# Designing a minibinder for UPF0102 protein FB389_0048

The target is UPF0102 protein FB389_0048, from Actinomycetota.

Target sequence: MPPRSRRNLGRGGEDHVAMYLAERGWVIVERNWRCRYGELDIIALDGATLVVVEVKTRSSLTFGHPAEAVDGRKLARIRRLTGLWLAQAEHPAYDAVRIDVAAVIASSDGLAVSMVTVGHR

Starting binder sequence: LTLDDAYKIAYREFEALVAKLEREEAEASGSSPPAGSPLSDENYELAFRFFEPLADELIRRVRASQ

Predicted complex (target, then binder):
């Protein structure tokens, strides 16, 4: 497929994370879920754990770590949106909820994914 | 009580309060807002402040029961 414009880097990064997770045996449940209060990037199952994955595309390594990209206020907002999704959407069974950040780093060899858990609920 | 029950209880009540506030604002203004209009920031925050502690407490109780 031909390369897309620079505006599509974020979508290409999210697609790459979804493939990365599927290759690790995660089941993708929902992508790009939107409501009037905000949006969630990827919702997936890692076994019986429902994981909401926030995708960050990094053009710079100034911060050095994915967890630094999500502060407490953003984490609280993601937790609230997760609750709204769980209350409204049909979804698979789960027994725990987790929030991860996936940082996508562009390189000459393609995209690399770095993931860290930033919250549990 | 399950974790899923806790989420459903707390956040359905949140949505009900939001819907009520939207109706009251529409009636006070004398016109219907367009469908899908954003809530005022004050009403959204009020609804979350009221129901978020309920969600946290229900989830805490589920975790403690394992």
């Amino acid at each position: 497929m031909p390369p897309r414009s620079r505006r599509n880097l974020g979508r290409g990064g999210e697609d790459h994370v979804a493939m990365y997770l599927a290759e690790r045996g995660w089941v993708i449940v929902e992508r790009n879920w939107r409501c009037r209060y905000g949006e969630l990037d990827i919702i997936a199952l890692d076994g019986a754990t429902l994981v909401v994955v926030e995708v960050k595309t990094r053009s710079s390594l100034t911060f050095g770590h994915p967890a630094e990209a999500v502060d407490g206020r953003k984490l609280a907002r993601i937790r609230r949106l997760t609750g709204l999704w769980l209350a409204q959407a049909e979804h698979p069974a789960y027994d725990a909820v987790r929030i991860d950040v996936a940082a996508v780093i562009a390189s000459s060899d393609g995209l690399a994914v770095s993931m860290v858990t930033v919250g549990h609920r | 009580l399950t974790l899923d029950d806790a989420y459903k209880i707390a956040y359905r009540e949140f949505e009900a309060l939001v819907a009520k506030l939207e109706r009251e604002e529409a009636e006070a203004s004398g016109s219907s807002p367009p469908a899908g209009s954003p809530l005022s920031d004050e009403n959204y925050e009020l609804a979350f402040r009221f129901f978020e502690p309920l969600a946290d407490e229900l989830i805490r109780r589920v975790r403690a029961s394992q």

All structures and outcomes here are a model's predictions rather than measurements, and real binding may differ.

## The contact faces of both helices

What does Y11→F + R63→E do to the starting binder?

The modelled interface deteriorates. Originally, Y11 in helix 1 rests against target G83 and L84, while R63 in helix 2 hydrogen-bonds to the backbone of target R121. With a hydroxyl removed and a charge reversed, the model cannot place the binder reliably, and either substitution could be responsible.

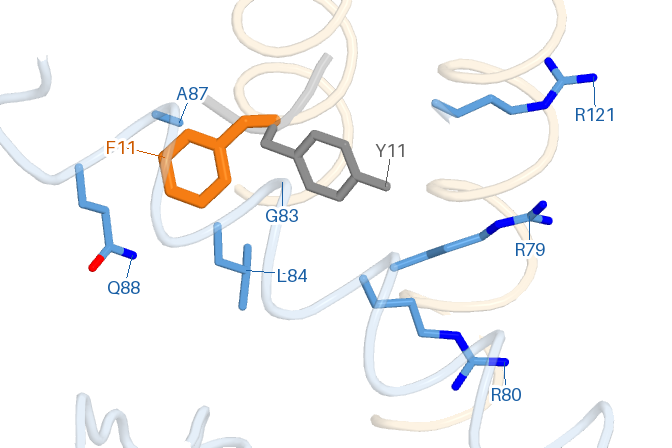
Y11→F near target G83, L84, A87 and Q88, with the old side chain gray, the new one orange and target residues blue. Here and below, any dashes link polar atoms that lie close in one sampled model; the text goes by what most predictions agree on, which may be fewer bonds.

How does F14→N + D56→P fare?

It scores far below the starting design, which remains the current lead. Binder F14 had covered target L84, and D56 had formed salt bridges with target R79 and R121. The variant has no dependable placement, perhaps because asparagine is a poor partner for leucine, or because proline removes a charge and disrupts helix 2.

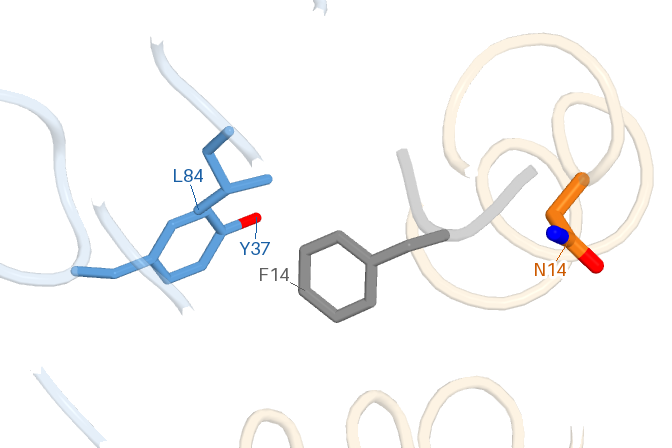
F14→N, laid onto the earlier design's pose, with target Y37 and L84.

What happens with Y11→H + E15→G?

This variant is much less likely to bind, by the model, and its position on the target is uncertain. Both original helix 1 residues lie against target L84. Histidine and glycine offer less nonpolar surface, and glycine may also loosen the helix, though their effects cannot be separated.

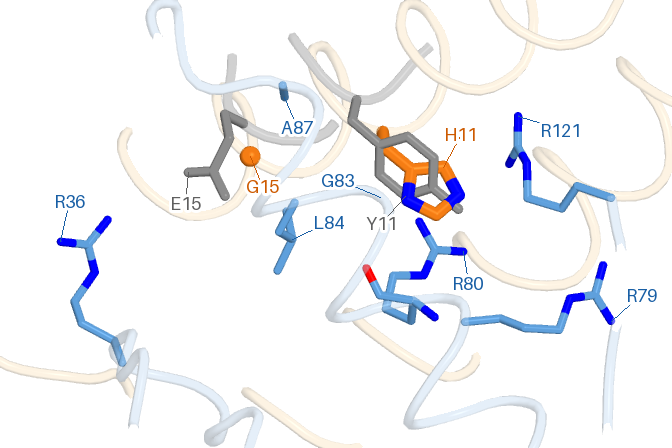
Y11→H + E15→G, with target residues including R36, G83, L84 and A87.

And Y7→T + F48→Y?

The modelled interface deteriorates sharply, leaving no trustworthy arrangement of the chains. In the current lead, Y7 reaches target G83, L86 and V97, and F48 lies along target R80. Threonine is probably too short to span the first patch, but the new hydroxyl at binder position 48 could also contribute.

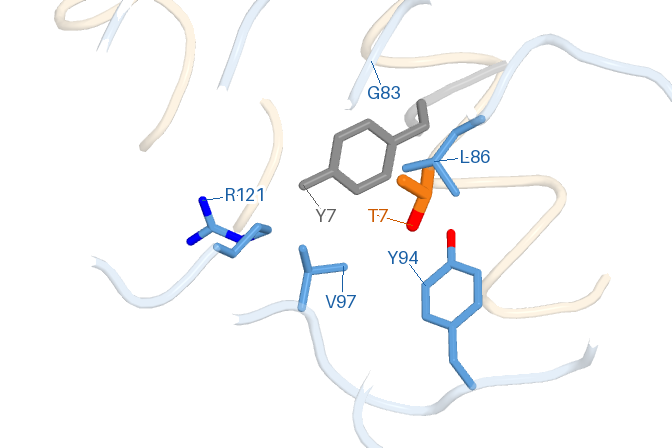
Y7→T with target G83, L86, Y94, V97 and R121.

## The middle of each helix

What comes of E15→F?

It scores about level with the current lead and is not kept. Phenylalanine preserves the glutamate's contact with target L84 and also reaches target Q88, but binder Y11 loses its own contact with that leucine. The gain and the loss may cancel.

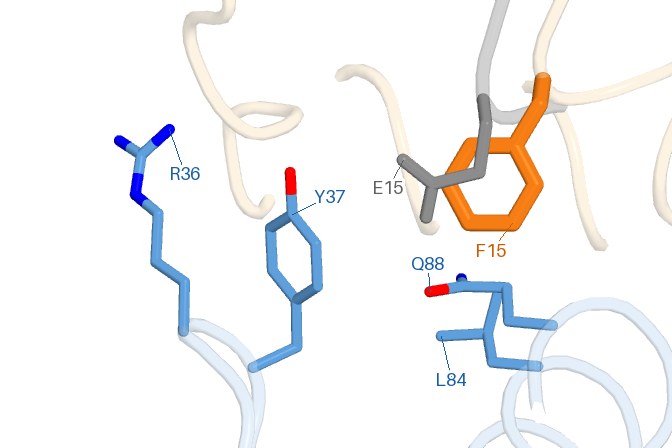
E15→F with target R36, Y37, L84 and Q88.

How does R12→L + V18→R compare?

The modelled interface holds about steady, so the current lead stays. Binder position 12 gives up a faint contact with target A87, while position 18 gains one with target Y37. Elsewhere, the trades include a hydrogen bond gained from binder Y11 to target Q88 and one lost from binder K8 to target H91.

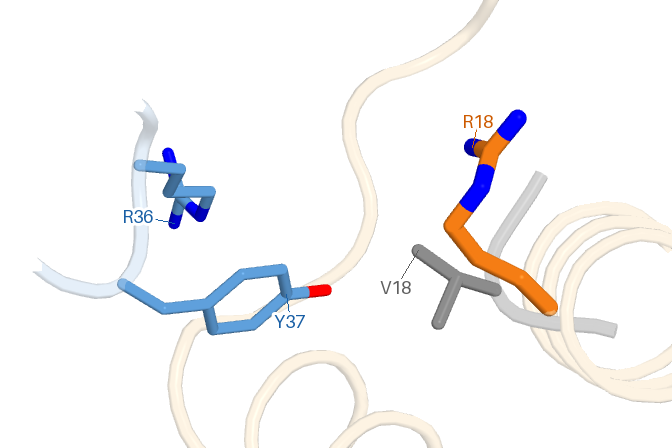
V18→R with target R36 and Y37.

What is the effect of F51→Y?

The modelled interface improves, and this variant becomes the current lead. F51 in helix 2 made no lasting contact, whereas tyrosine brushes target R80, G83 and L84. Binder Y11 gains a hydrogen bond to target Q88, and binder K8 exchanges its bond to target H91 for contact with A87. The added hydroxyl may help mainly by adjusting how the neighbouring helix sits.

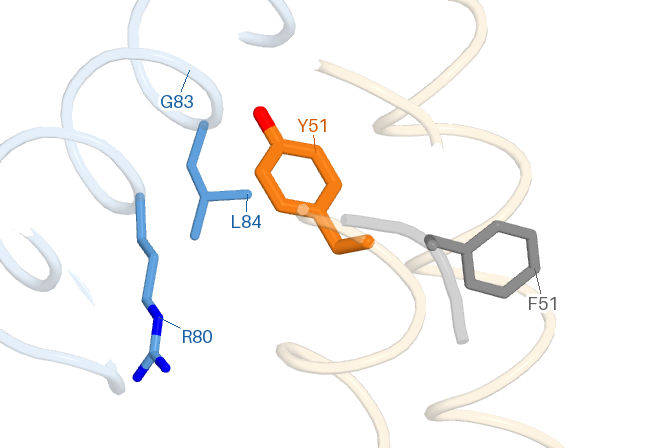
F51→Y with target R80, G83 and L84.

## Along helix 1

Where does L3→V rank?

It falls far below the current lead. Binder L3 nestles against target Y94 and A96, but the shorter valine has no consistent partner. The salt bridge from binder E52 to target R80 and the contact from binder I59 to target R121 also disappear, suggesting that this leucine helps seat the whole binder.

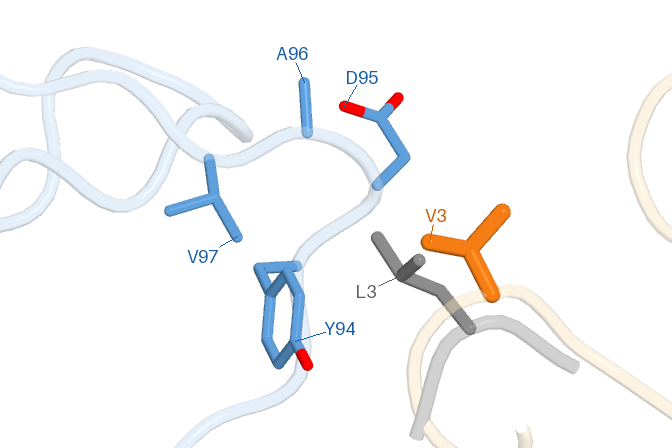
L3→V with target Y94, D95, A96 and V97.

What about L3→Y?

By the model, this variant is less likely to bind than the current lead. The tyrosine only grazes target Y94, and binder D4 loses its hold on that residue. New hydrogen bonds from binder Y7 and Y44 apparently do not compensate. Since smaller and larger side chains both do worse, the site seems to suit leucine's shape.

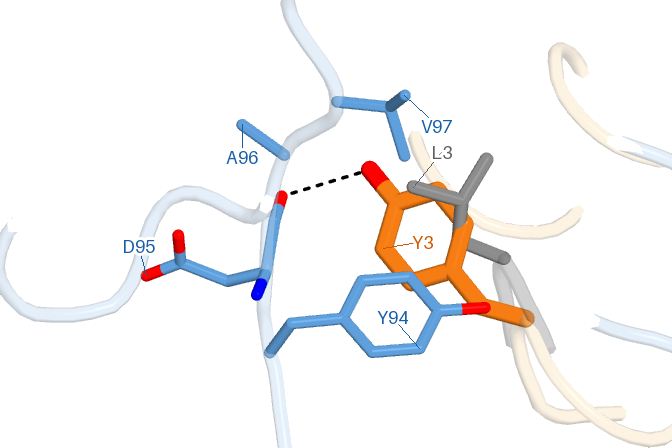
L3→Y with target Y94, D95, A96 and V97.

How does the interface respond to F14→Y?

It deteriorates greatly in the model, which no longer settles on a binding position. In the current lead, F14 sits against target Y37 and L84. Tyrosine adds only a hydroxyl, so this largely nonpolar site may lack the room or the hydrogen-bond partner that the group needs.

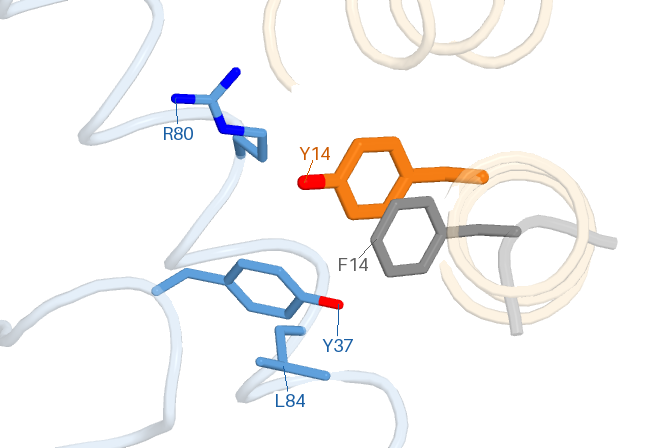
F14→Y with target Y37, R80 and L84.

## The loop, helix 2 and the start of helix 1

What does S37→A change?

The variant is about as likely to bind, by the model, and is not carried forward. S37 in the binder's loop only skims target R36. Alanine drops that contact while binder Y44 picks one up with the same arginine, so the serine appears dispensable.

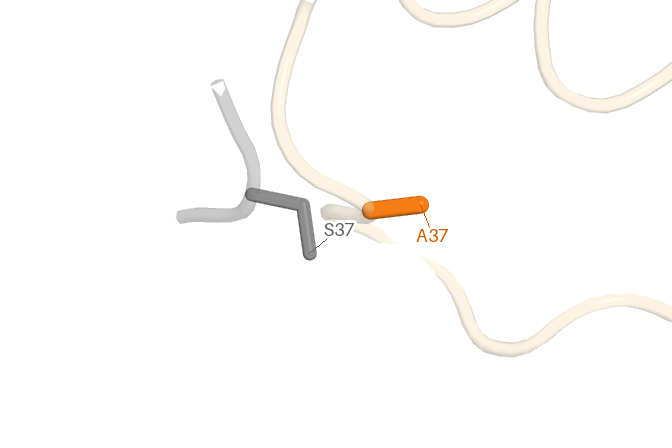
S37→A, with no target residue close enough to be drawn.

How does A55→L turn out?

It scores above the current lead and replaces it. Both alanine and leucine at this helix 2 position make only glancing contact with target R121, and binder D4 loses a hydrogen bond to target H91. The contacts do not explain the gain, though leucine might fill space between the binder's helices better.

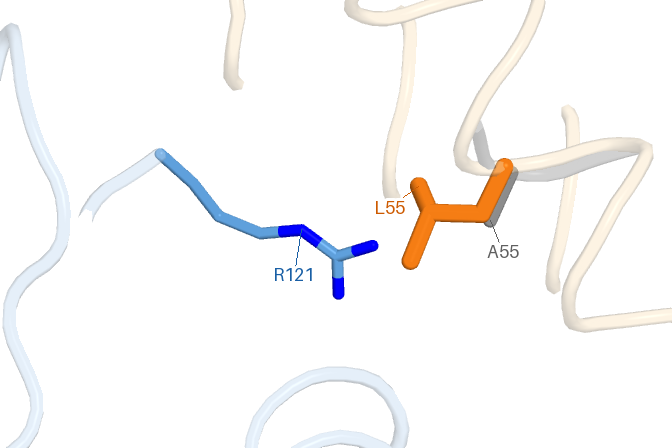
A55→L with target R121.

What follows from D4→V + F48→D?

The modelled interface deteriorates severely, and the binder's placement becomes unreliable. Binder D4 had hydrogen-bonded to target Y94, which valine's side chain cannot do. Binder F48 had rested among target Y37, R80 and L84, where a small, charged aspartate probably cannot replace a broad ring. Either loss could account for the result.

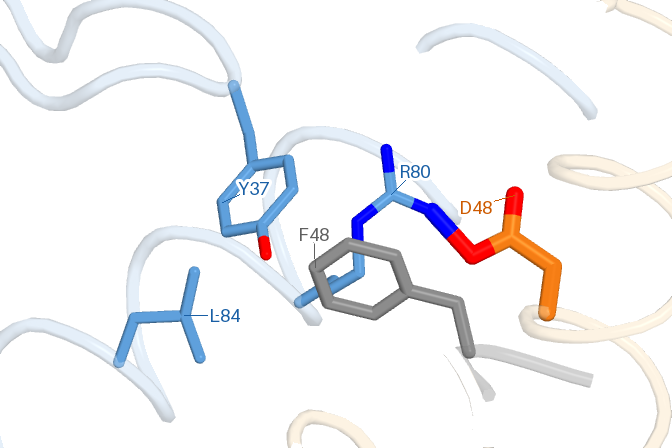
F48→D with target Y37, R80 and L84.

Where does S31→G + E52→D stand?

It is more likely to bind, by the model, and becomes the current lead. Binder loop position 31 has no steady partner before or after. D52 retains the glutamate's contact and salt bridge with target R80, and binder Y7 gains contact with target Y94. A shorter acid may hold the bridge more firmly, or glycine may relax the loop, but neither is tested alone.

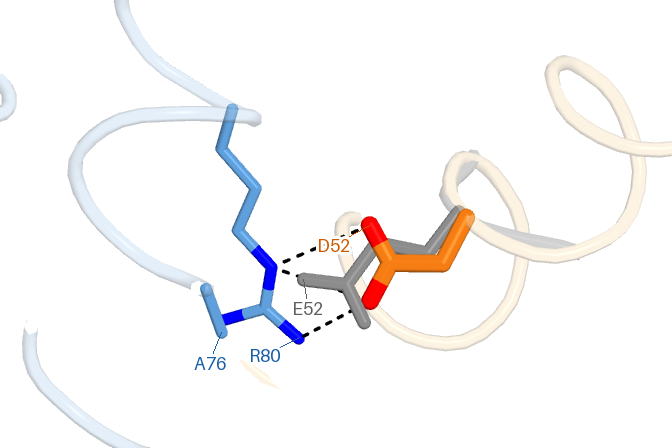
E52→D with target A76 and R80.

What does the model make of Y7→V + R63→L?

The variant scores far below the current lead and cannot be positioned with confidence. Binder Y7 had spanned target G83, L86, Y94 and V97, and binder R63 had hydrogen-bonded to the backbone of target D95 and R121. Valine lacks the ring's reach and leucine's side chain cannot donate hydrogen bonds, so both are plausible causes.

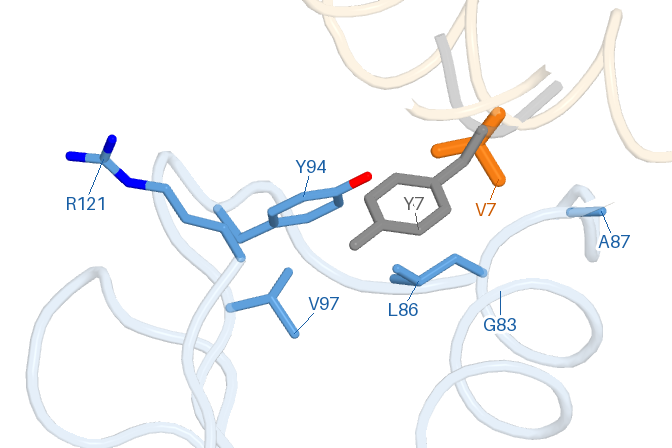
Y7→V with target residues including G83, L86, Y94 and V97.

How does L55→Y fare?

The modelled interface deteriorates markedly, and leucine stays. Tyrosine makes the same light contact with target R121, so the contacts offer no explanation. With leucine ahead of both alanine and tyrosine, this binder position may have room for a medium side chain but not a bulky ring.

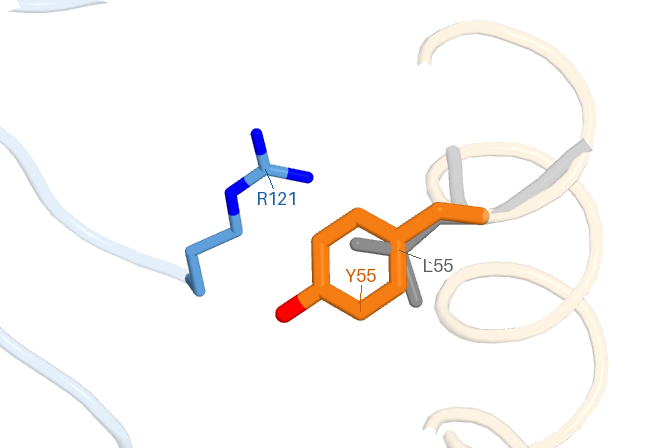
L55→Y with target R121.

## The whole interface

The best design carries S31→G + F51→Y + E52→D + A55→L. It scores far above the starting binder, and its interface is predicted with confidence.

Its sequence: LTLDDAYKIAYREFEALVAKLEREEAEASGGSPPAGSPLSDENYELAFRFYDPLLDELIRRVRASQ

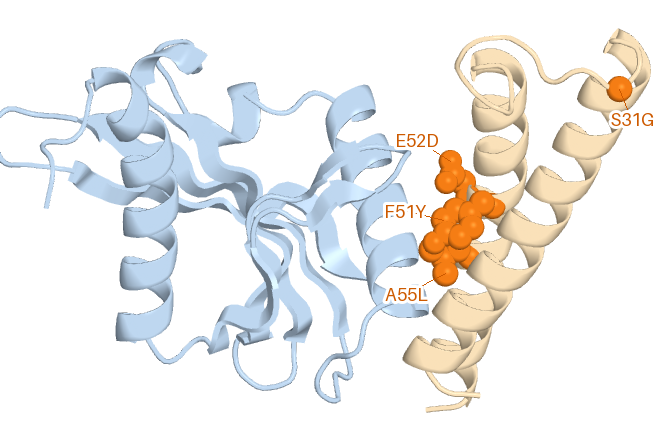
The final complex, with the target pale blue, the binder pale orange and side chains that differ from the start as orange spheres.

What does this target want from a binder?

The predictions favor a nonpolar and aromatic face. Binder L3 and Y7 cover the region around target Y94, while binder Y11, F14 and F48 surround target L84. Around this face, they favor acids opposite the target's arginines: binder E22 with R36, E45 and D52 with R80, and D56 with R121. Binder R63 adds hydrogen bonds to the target's backbone.

Single substitutions support leucine at binder positions 3 and 55, phenylalanine at 14 and tyrosine at 51. The other preferences rest on modelled contacts or paired substitutions. The predictions disfavor valine or tyrosine at 3 and tyrosine at 14 or 55. Less certainly, they argue against shrinking the aromatic contacts or putting proline or glycine inside the helices.